Designing a minibinder against a MazG domain protein

Our target is a MazG nucleotide pyrophosphohydrolase domain-containing protein from Erysipelothrix urinaevulpis. The site we are looking at is mostly helical, with an aromatic patch beside a long stretch rich in glutamate and aspartate.

Here is the target: MMNNTIEIIQSMREKFGWDQTDSIPFLIDALHEEVLELKESLNEFDQAFQDELADVLMYAISIAIDKGYDIEKIIYEKAKKVEKREY

And here is the starting binder, 91 residues long: SEEEKLKALIVKMLNAIAKDMKKLLKEVEKEKSMEKKLDIIRQLKKDLYRGLYLKSLIEKDKRFKGIVDEIDALAPKVKAAVAKVKAEAAQ

The predicted pose of the binder on its target:
């Protein structure tokens, strides 16, 4: 599931040359901008919200791809840390 | 060189972005659907954001002054169109 998503995103980035031009700082800043757009889209049509959520996911995943992270592994490890906290 | 290949790619991308921004500016003026107007200005914002980033990577190289100037001229037009649609949506 995650490997197919990674392939879709990276194939799209390569088609447009974004894999060659986009630095990690740019991807982080772009992610921030898409989160603002996602929030704004709550008051718009549902398709706009879906599109912005997809953009947020694509930028966050692109950061992990470029860092060489195993996305499922880093999420699992963080979830275990959170589960150990007592409230 | 690898640097010149990257610059050529950036210029190609900027030309495509400028073309898309011009197209969308015309489309938003003619569009009657607020839903579609909002979609257009979201794409215009994305185009401008990436355009300004790519411009920053090559703007000190004076060989590319033409496309840099074109992006700089488009920026206020895009910002104005975005503001206009947002004002219309608030009515």
């Amino acid at each position: 599931m995650m490997n197919n998503t990674i392939e879709i995103i990276q194939s799209m980035r390569e088609k447009f040359g974004w894999d060659q031009t986009d630095s990690i700082p740019f991807l982080i800043d772009a992610l921030h901008e898409e989160v603002l757009e996602l929030k704004e889209s709550l008051n718009e049509f549902d398709q706009a919200f879906q599109d912005e959520l997809a953009d947020v996911l694509m930028y966050a995943i692109s950061i992990a791809i470029d860092k060489g992270y195993d996305i499922e592994k880093i999420i699992y490890e963080k979830a275990k840390k959170v589960e150990k906290r007592e409230y | 060189s690898e640097e010149e290949k990257l610059k050529a790619l950036i210029v190609k991308m900027l030309n495509a972005i400028a073309k898309d921004m011009k197209k969308l500016l015309k489309e938003v003026e003619k569009e009657k659907s607020m839903e579609k107007k909002l979609d257009i200005i979201r794409q215009l914002k994305k185009d401008l954001y990436r355009g300004l980033y790519l411009k920053s990577l090559i703007e000190k190289d004076k060989r590319f002054k033409g496309i840099v100037d074109e992006i700089d001229a488009l920026a206020p037009k895009v910002k104005a169109a975005v503001a206009k649609v947002k004002a219309e949506a608030a009515q």

Every structure and binding outcome that follows is a computer prediction, with nothing measured at the bench.

The binder's second helix supplies most of the starting interface, while its first helix meets the target's Gln20 and Thr21 and its third reaches the target's Glu40. Each variant is built on, and compared with, the best design so far, which we will call the working design.

1. The predicted effect of Lys45→Glu on binding is negative. Lys45, on the binder's second helix, forms salt bridges with the target's Glu37 and Glu40. Glutamate gives those up and puts a negative charge close to Glu37, so attraction probably turns into repulsion. The binder's Leu38 also loses touch with the target's Glu44. We keep the lysine.

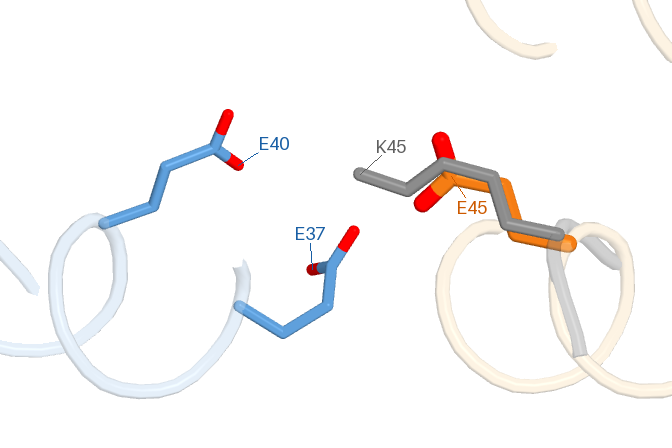
Lys45→Glu beside the target's Glu37 and Glu40, with the old side chain in gray, the new one in orange and target residues in blue. Here and below, any dashes link polar atoms that lie close in one sampled model; a bond that most other predictions lack is treated as absent in the text.

2. The bottom line on Tyr49→Phe is improved predicted binding. On the second helix, tyrosine lies against the target's Phe26, Asp29, Ala30 and Glu33, and hydrogen bonds to the backbone of Asp29 and Ala30. Phenylalanine keeps the same packing partners without the hydroxyl. Perhaps those hydrogen bonds do not repay the cost of taking a polar group out of water. This variant becomes the working design.

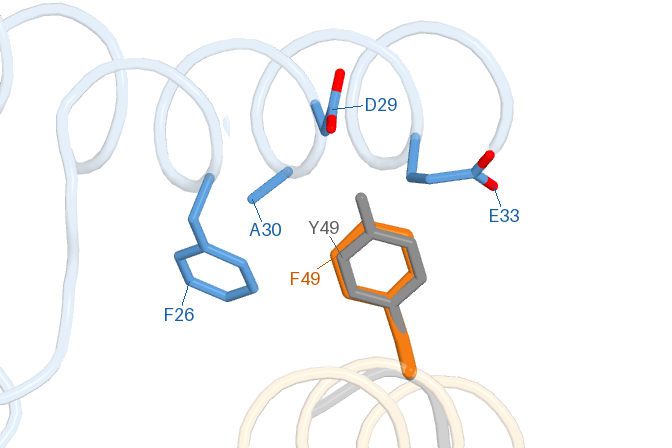
Tyr49→Phe with the target's Phe26, Asp29, Ala30 and Glu33.

3. Leu9→Thr + Met13→Ile + Arg50→Phe + Lys86→Tyr, against the working design, is predicted to be far weaker. The original residues span all three helices: Leu9 touches the target's Gln20, Met13 its Thr21, Arg50 its Trp18, Asp22 and Phe26, and Lys86 its Glu40. The variant cannot be placed reliably, so we have no new contacts to read. Removing positive charges that face an acidic surface is a plausible cause, but we cannot single out one replacement.

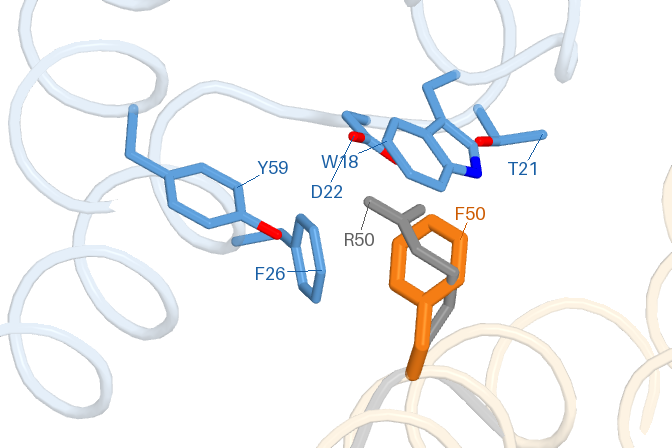
Arg50→Phe, laid onto the working design's pose, near the target's Trp18, Asp22 and Phe26.

4. The effect of Met13→Gln on computed binding is about neutral. On the first helix, methionine rests against the target's Thr21, whereas glutamine hydrogen bonds to the backbone of its Phe16. The binder's Leu9 also picks up the target's Gly17 and Thr21. This looks like an even trade, and the working design stays as it is.

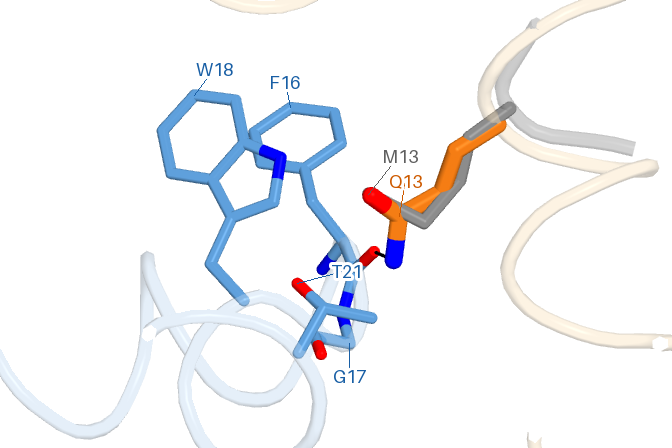
Met13→Gln with the target's Phe16, Gly17, Trp18 and Thr21.

5. For Leu9→His + Phe49→Trp + Arg50→Lys + Lys86→Leu, the upshot is much poorer predicted binding. In the working design, Phe49 and Arg50 both lean on the target's Phe26, while Leu9 meets its Gln20 and Lys86 pairs with its Glu40. No trustworthy arrangement emerges for the variant. Tryptophan may be too bulky, and leucine cannot form a salt bridge, but the individual effects are tangled together.

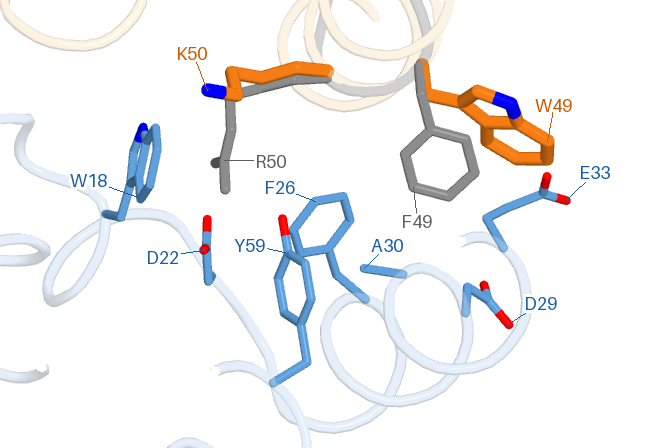
Phe49→Trp + Arg50→Lys, overlaid on the working design's pose, with target residues including Trp18, Asp22, Phe26 and Glu33.

6. Tyr53→Arg, compared with the working design, gives weaker modelled binding. This second-helix tyrosine covers the target's Thr21, Asp22 and Phe26 and hydrogen bonds to the backbone of Thr21 and Ser23. Arginine retains only Phe26 and adds a salt bridge to the target's Asp29, while the binder's Leu6 leaves the target's Gln20. Even on an acidic target, a new charge pair apparently cannot make up for a well-fitted ring.

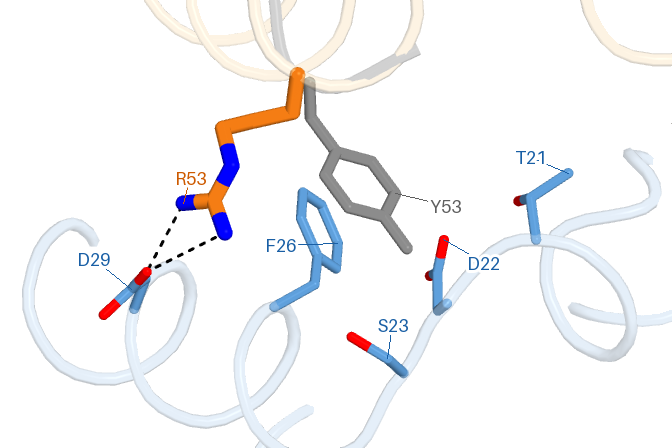
Tyr53→Arg among the target's Thr21, Asp22, Ser23, Phe26 and Asp29.

7. The expected effect of Arg50→Lys on binding is strongly negative. From the second helix, either side chain forms a salt bridge with the target's Asp22 and touches its Phe26, but only arginine also lies against its Trp18. A new contact between the binder's Leu9 and the target's Gly17 does not compensate. The likely lesson is that charge alone is insufficient here: arginine's flat guanidinium group offers aromatic rings a surface that lysine lacks.

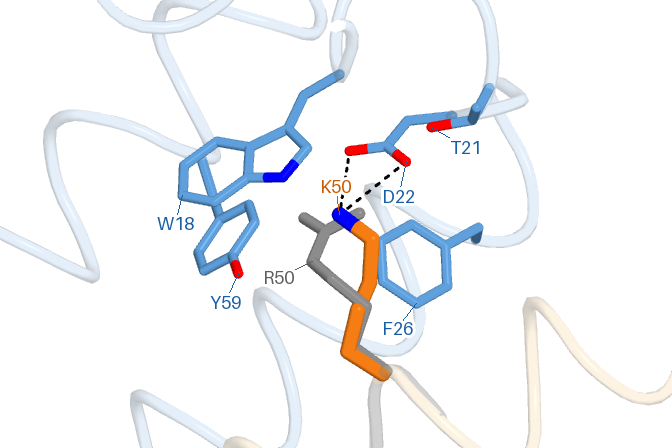
Arg50→Lys with the target's Trp18, Thr21, Asp22, Phe26 and Tyr59.

8. The bottom line on Leu54→Ser is poorer computed binding. Leucine, on the second helix, sits against the target's Thr21, and the smaller, polar serine finds no lasting partner. Elsewhere, the binder's Met13 gains contact with the target's Trp18, and the binder's Arg42 loses a salt bridge to the target's Glu37. The simplest reading is that Thr21 benefits from nonpolar cover, and Leu54 stays.

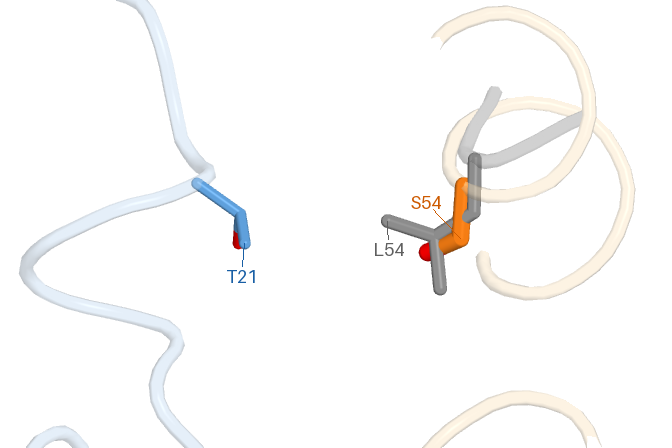
Leu54→Ser beside the target's Thr21.

9. Lys65→Gln, set against the working design, is roughly equivalent in predicted binding. Neither side chain at this third-helix position makes sustained contact with the target. That may be why this positive charge can go at so little cost. We do not carry the replacement forward.

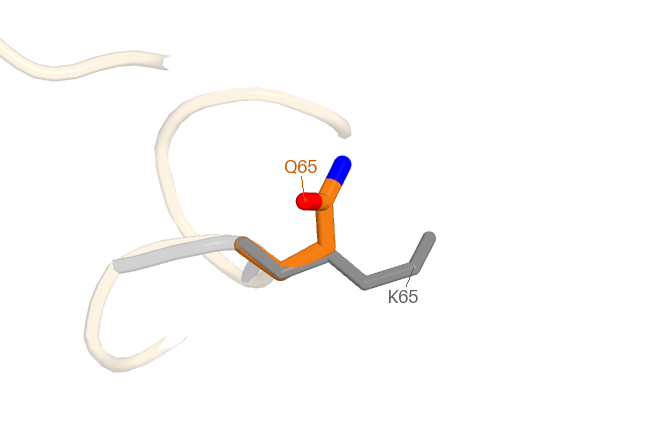
Lys65→Gln, with no target residue near enough to draw.

10. The effect of Asn15→Tyr on modelled binding is essentially neutral. The position is on the first helix, where neither asparagine nor tyrosine engages the target in any steady way. An aromatic ring presumably adds little without a surface to rest on, and the working design is unchanged.

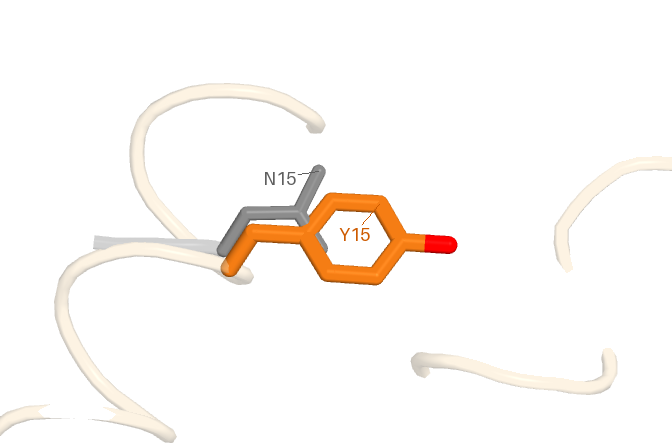
Asn15→Tyr, with no target residue within drawing range.

11. With Glu35→Trp, the verdict is that predicted binding is largely unaffected. Glutamate, on the second helix, already touches Phe45 in a target loop, and tryptophan does the same. We might expect a pair of aromatic rings to help, but the larger side chain reaches no further partner. The position seems tolerant, and Glu35 remains.

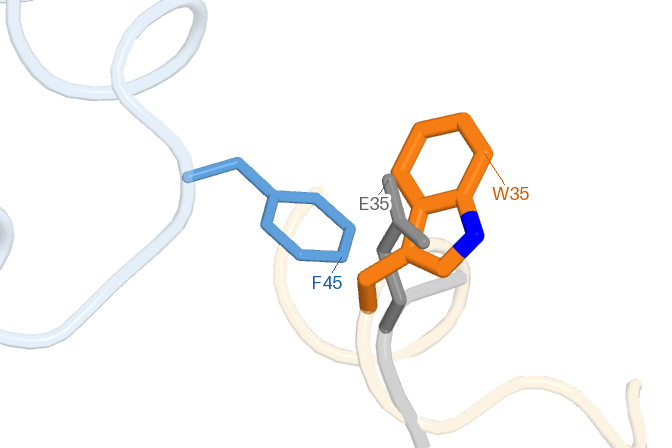
Glu35→Trp next to the target's Phe45.

12. Arg42→Leu + Phe49→Leu + Arg50→Tyr + Leu54→Ile, versus the working design, is computed to bind far more weakly. All sit on the second helix, and the binder now docks differently. Arg42's salt bridges to the target's Glu37, Glu44 and Glu52 vanish, and Leu42 lands on the target's Phe16 and Trp18. Leu49 trades the target's Asp29 for Tyr59, Tyr50 hydrogen bonds to the target's Thr21 and Asp22 but misses Trp18, and Ile54 loses hold of Thr21. Losing the arginines may unseat the helix, though this variant cannot isolate the cause.

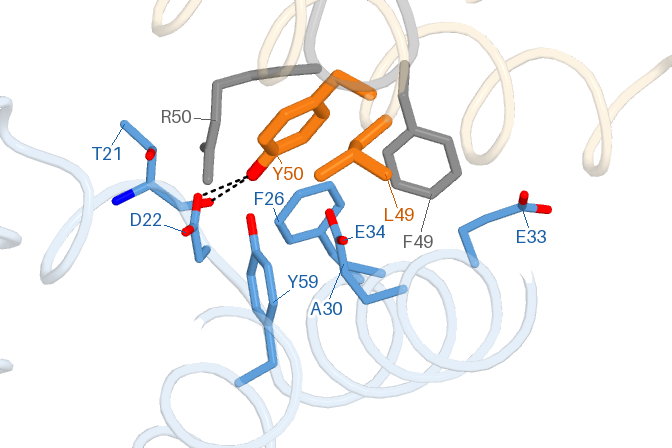
Phe49→Leu + Arg50→Tyr with target residues including Thr21, Asp22, Phe26, Ala30, Glu33 and Tyr59.

13. The predicted effect of Tyr53→Val on binding is sharply negative. Valine still touches the target's Phe26, but tyrosine's packing and backbone hydrogen bonds along the target's Thr21 to Ser23 are gone. The binder's Leu6 and Leu54 also part from the target's Gln20 and Thr21, respectively. Taken with the arginine variant, this suggests that touching Phe26 is not enough, and that tyrosine's reach to the neighbouring loop matters.

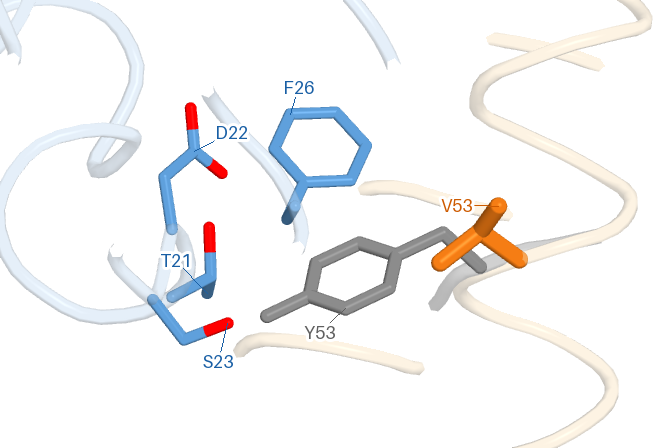
Tyr53→Val with the target's Thr21, Asp22, Ser23 and Phe26.

14. The bottom line on Met13→Gln + Glu29→Lys + Leu57→His + Lys65→Gln is little change in expected binding. Like methionine, Gln13 touches the target's Thr21, and it adds hydrogen bonds to that residue and to the backbone of the target's Phe16 and Gly17. The binder's Leu6 moves from the target's Gln20 to Thr21, where the binder's Leu9 joins it. Binder positions 29 and 65 stay out of contact, and His57 loses leucine's faint brush with Thr21. The extra hydrogen bonds bring no clear net gain, so we keep the working design.

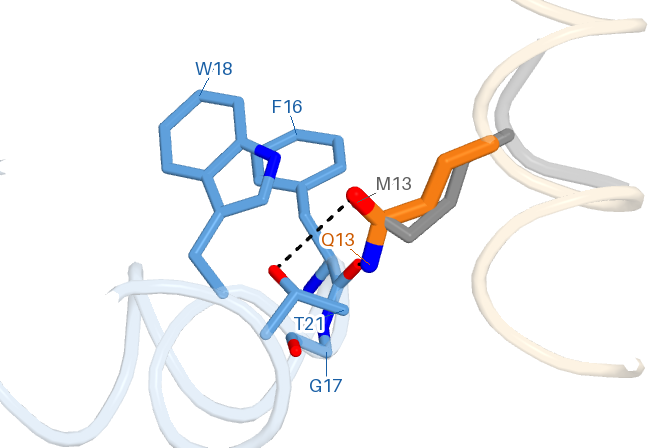
Met13→Gln in this combination, with the target's Phe16, Gly17, Trp18 and Thr21.

15. Arg42→Gln + Lys45→Tyr + Tyr53→Gln + Leu54→Tyr, relative to the working design, is far weaker in predicted binding. The binder's Arg42 and Lys45 normally pair with target glutamates, while its Tyr53 and Leu54 cover the target's Thr21. The variant has no dependable docked position, so its contacts are unknown. Disturbing both parts of the second helix's binding face probably removes too much at once.

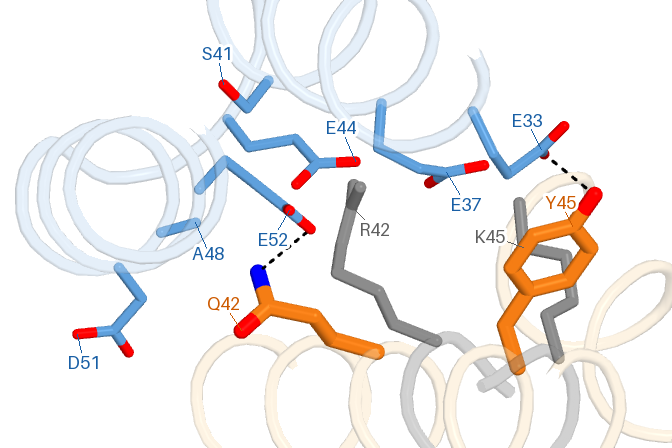
Arg42→Gln + Lys45→Tyr with target residues including Glu33, Glu37, Glu44 and Glu52.

16. The effect of Met13→Gln + Asn15→Tyr + Asp47→Asn + Leu52→Thr on predicted binding is positive. Gln13 exchanges methionine's contact with the target's Thr21 for hydrogen bonds to the backbone of Phe16 and Gly17. The binder's Leu9 gains the target's Gly17 and Thr21, Leu6 shifts from the target's Gln20 to Thr21, and Arg42 loses its salt bridge to the target's Glu37. Binder positions 15, 47 and 52 have no stable target contact before or after. Since Gln13 and Tyr15 are each about neutral alone, the second-helix replacements or the combination may be responsible; the contacts do not settle it. All four are carried forward.

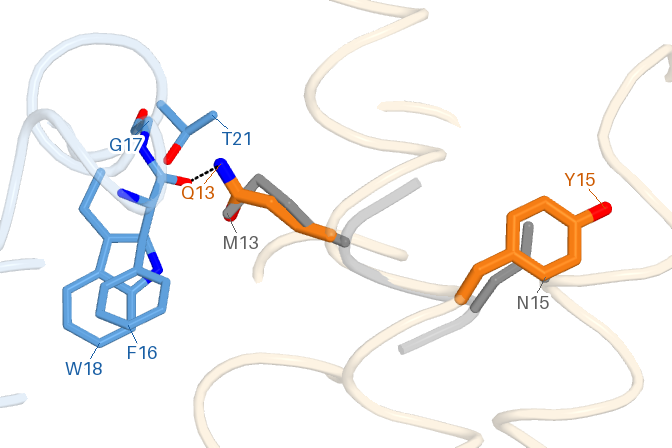
Met13→Gln + Asn15→Tyr with the target's Phe16, Gly17, Trp18 and Thr21.

The best design overall therefore carries Met13→Gln + Asn15→Tyr + Asp47→Asn + Tyr49→Phe + Leu52→Thr. It is predicted to bind far better than the start, and its interface is modelled with confidence.

Here is its sequence: SEEEKLKALIVKQLYAIAKDMKKLLKEVEKEKSMEKKLDIIRQLKKNLFRGTYLKSLIEKDKRFKGIVDEIDALAPKVKAAVAKVKAEAAQ

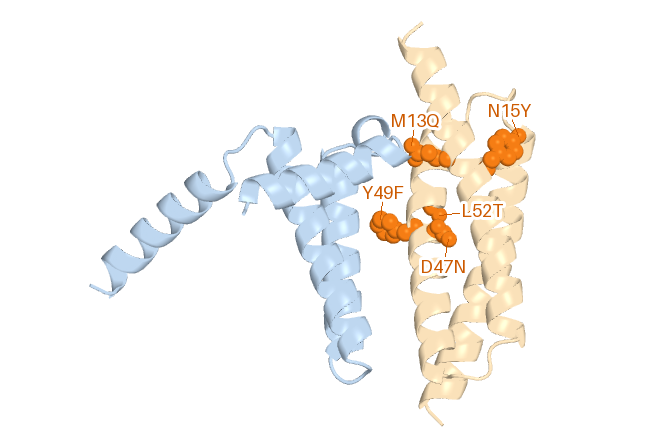
The whole final complex, with the target in pale blue, the binder in pale orange and side chains that differ from the start as orange spheres.

So what does this target want? The predictions favor a second helix that offers two kinds of chemistry. One is positive charge along the acidic stretch: binder Arg42 at the target's Glu44 and Glu52, Lys45 at its Glu37 and Glu40, and Lys46 at its Glu34, Glu52 and Asp55, supported by the binder's Lys86 from the third helix. Of these, only Lys45 is tested alone.

The other is a close fit around the target's Trp18, Thr21 and Phe26. Here the predictions favor phenylalanine over tyrosine at binder position 49, arginine at 50 for both charge and aromatic packing, tyrosine at 53 to reach the target's backbone, and leucine at 54. On the first helix, Leu6 and Leu9 add nonpolar contact, and position 13 accepts methionine or glutamine.

What the predictions would have us avoid is an acid at binder position 45, lysine at 50, arginine or valine at 53, and serine at 54. They also disfavor every variant here that replaces several interface residues together, including a charged anchor such as the binder's Arg42 or Arg50.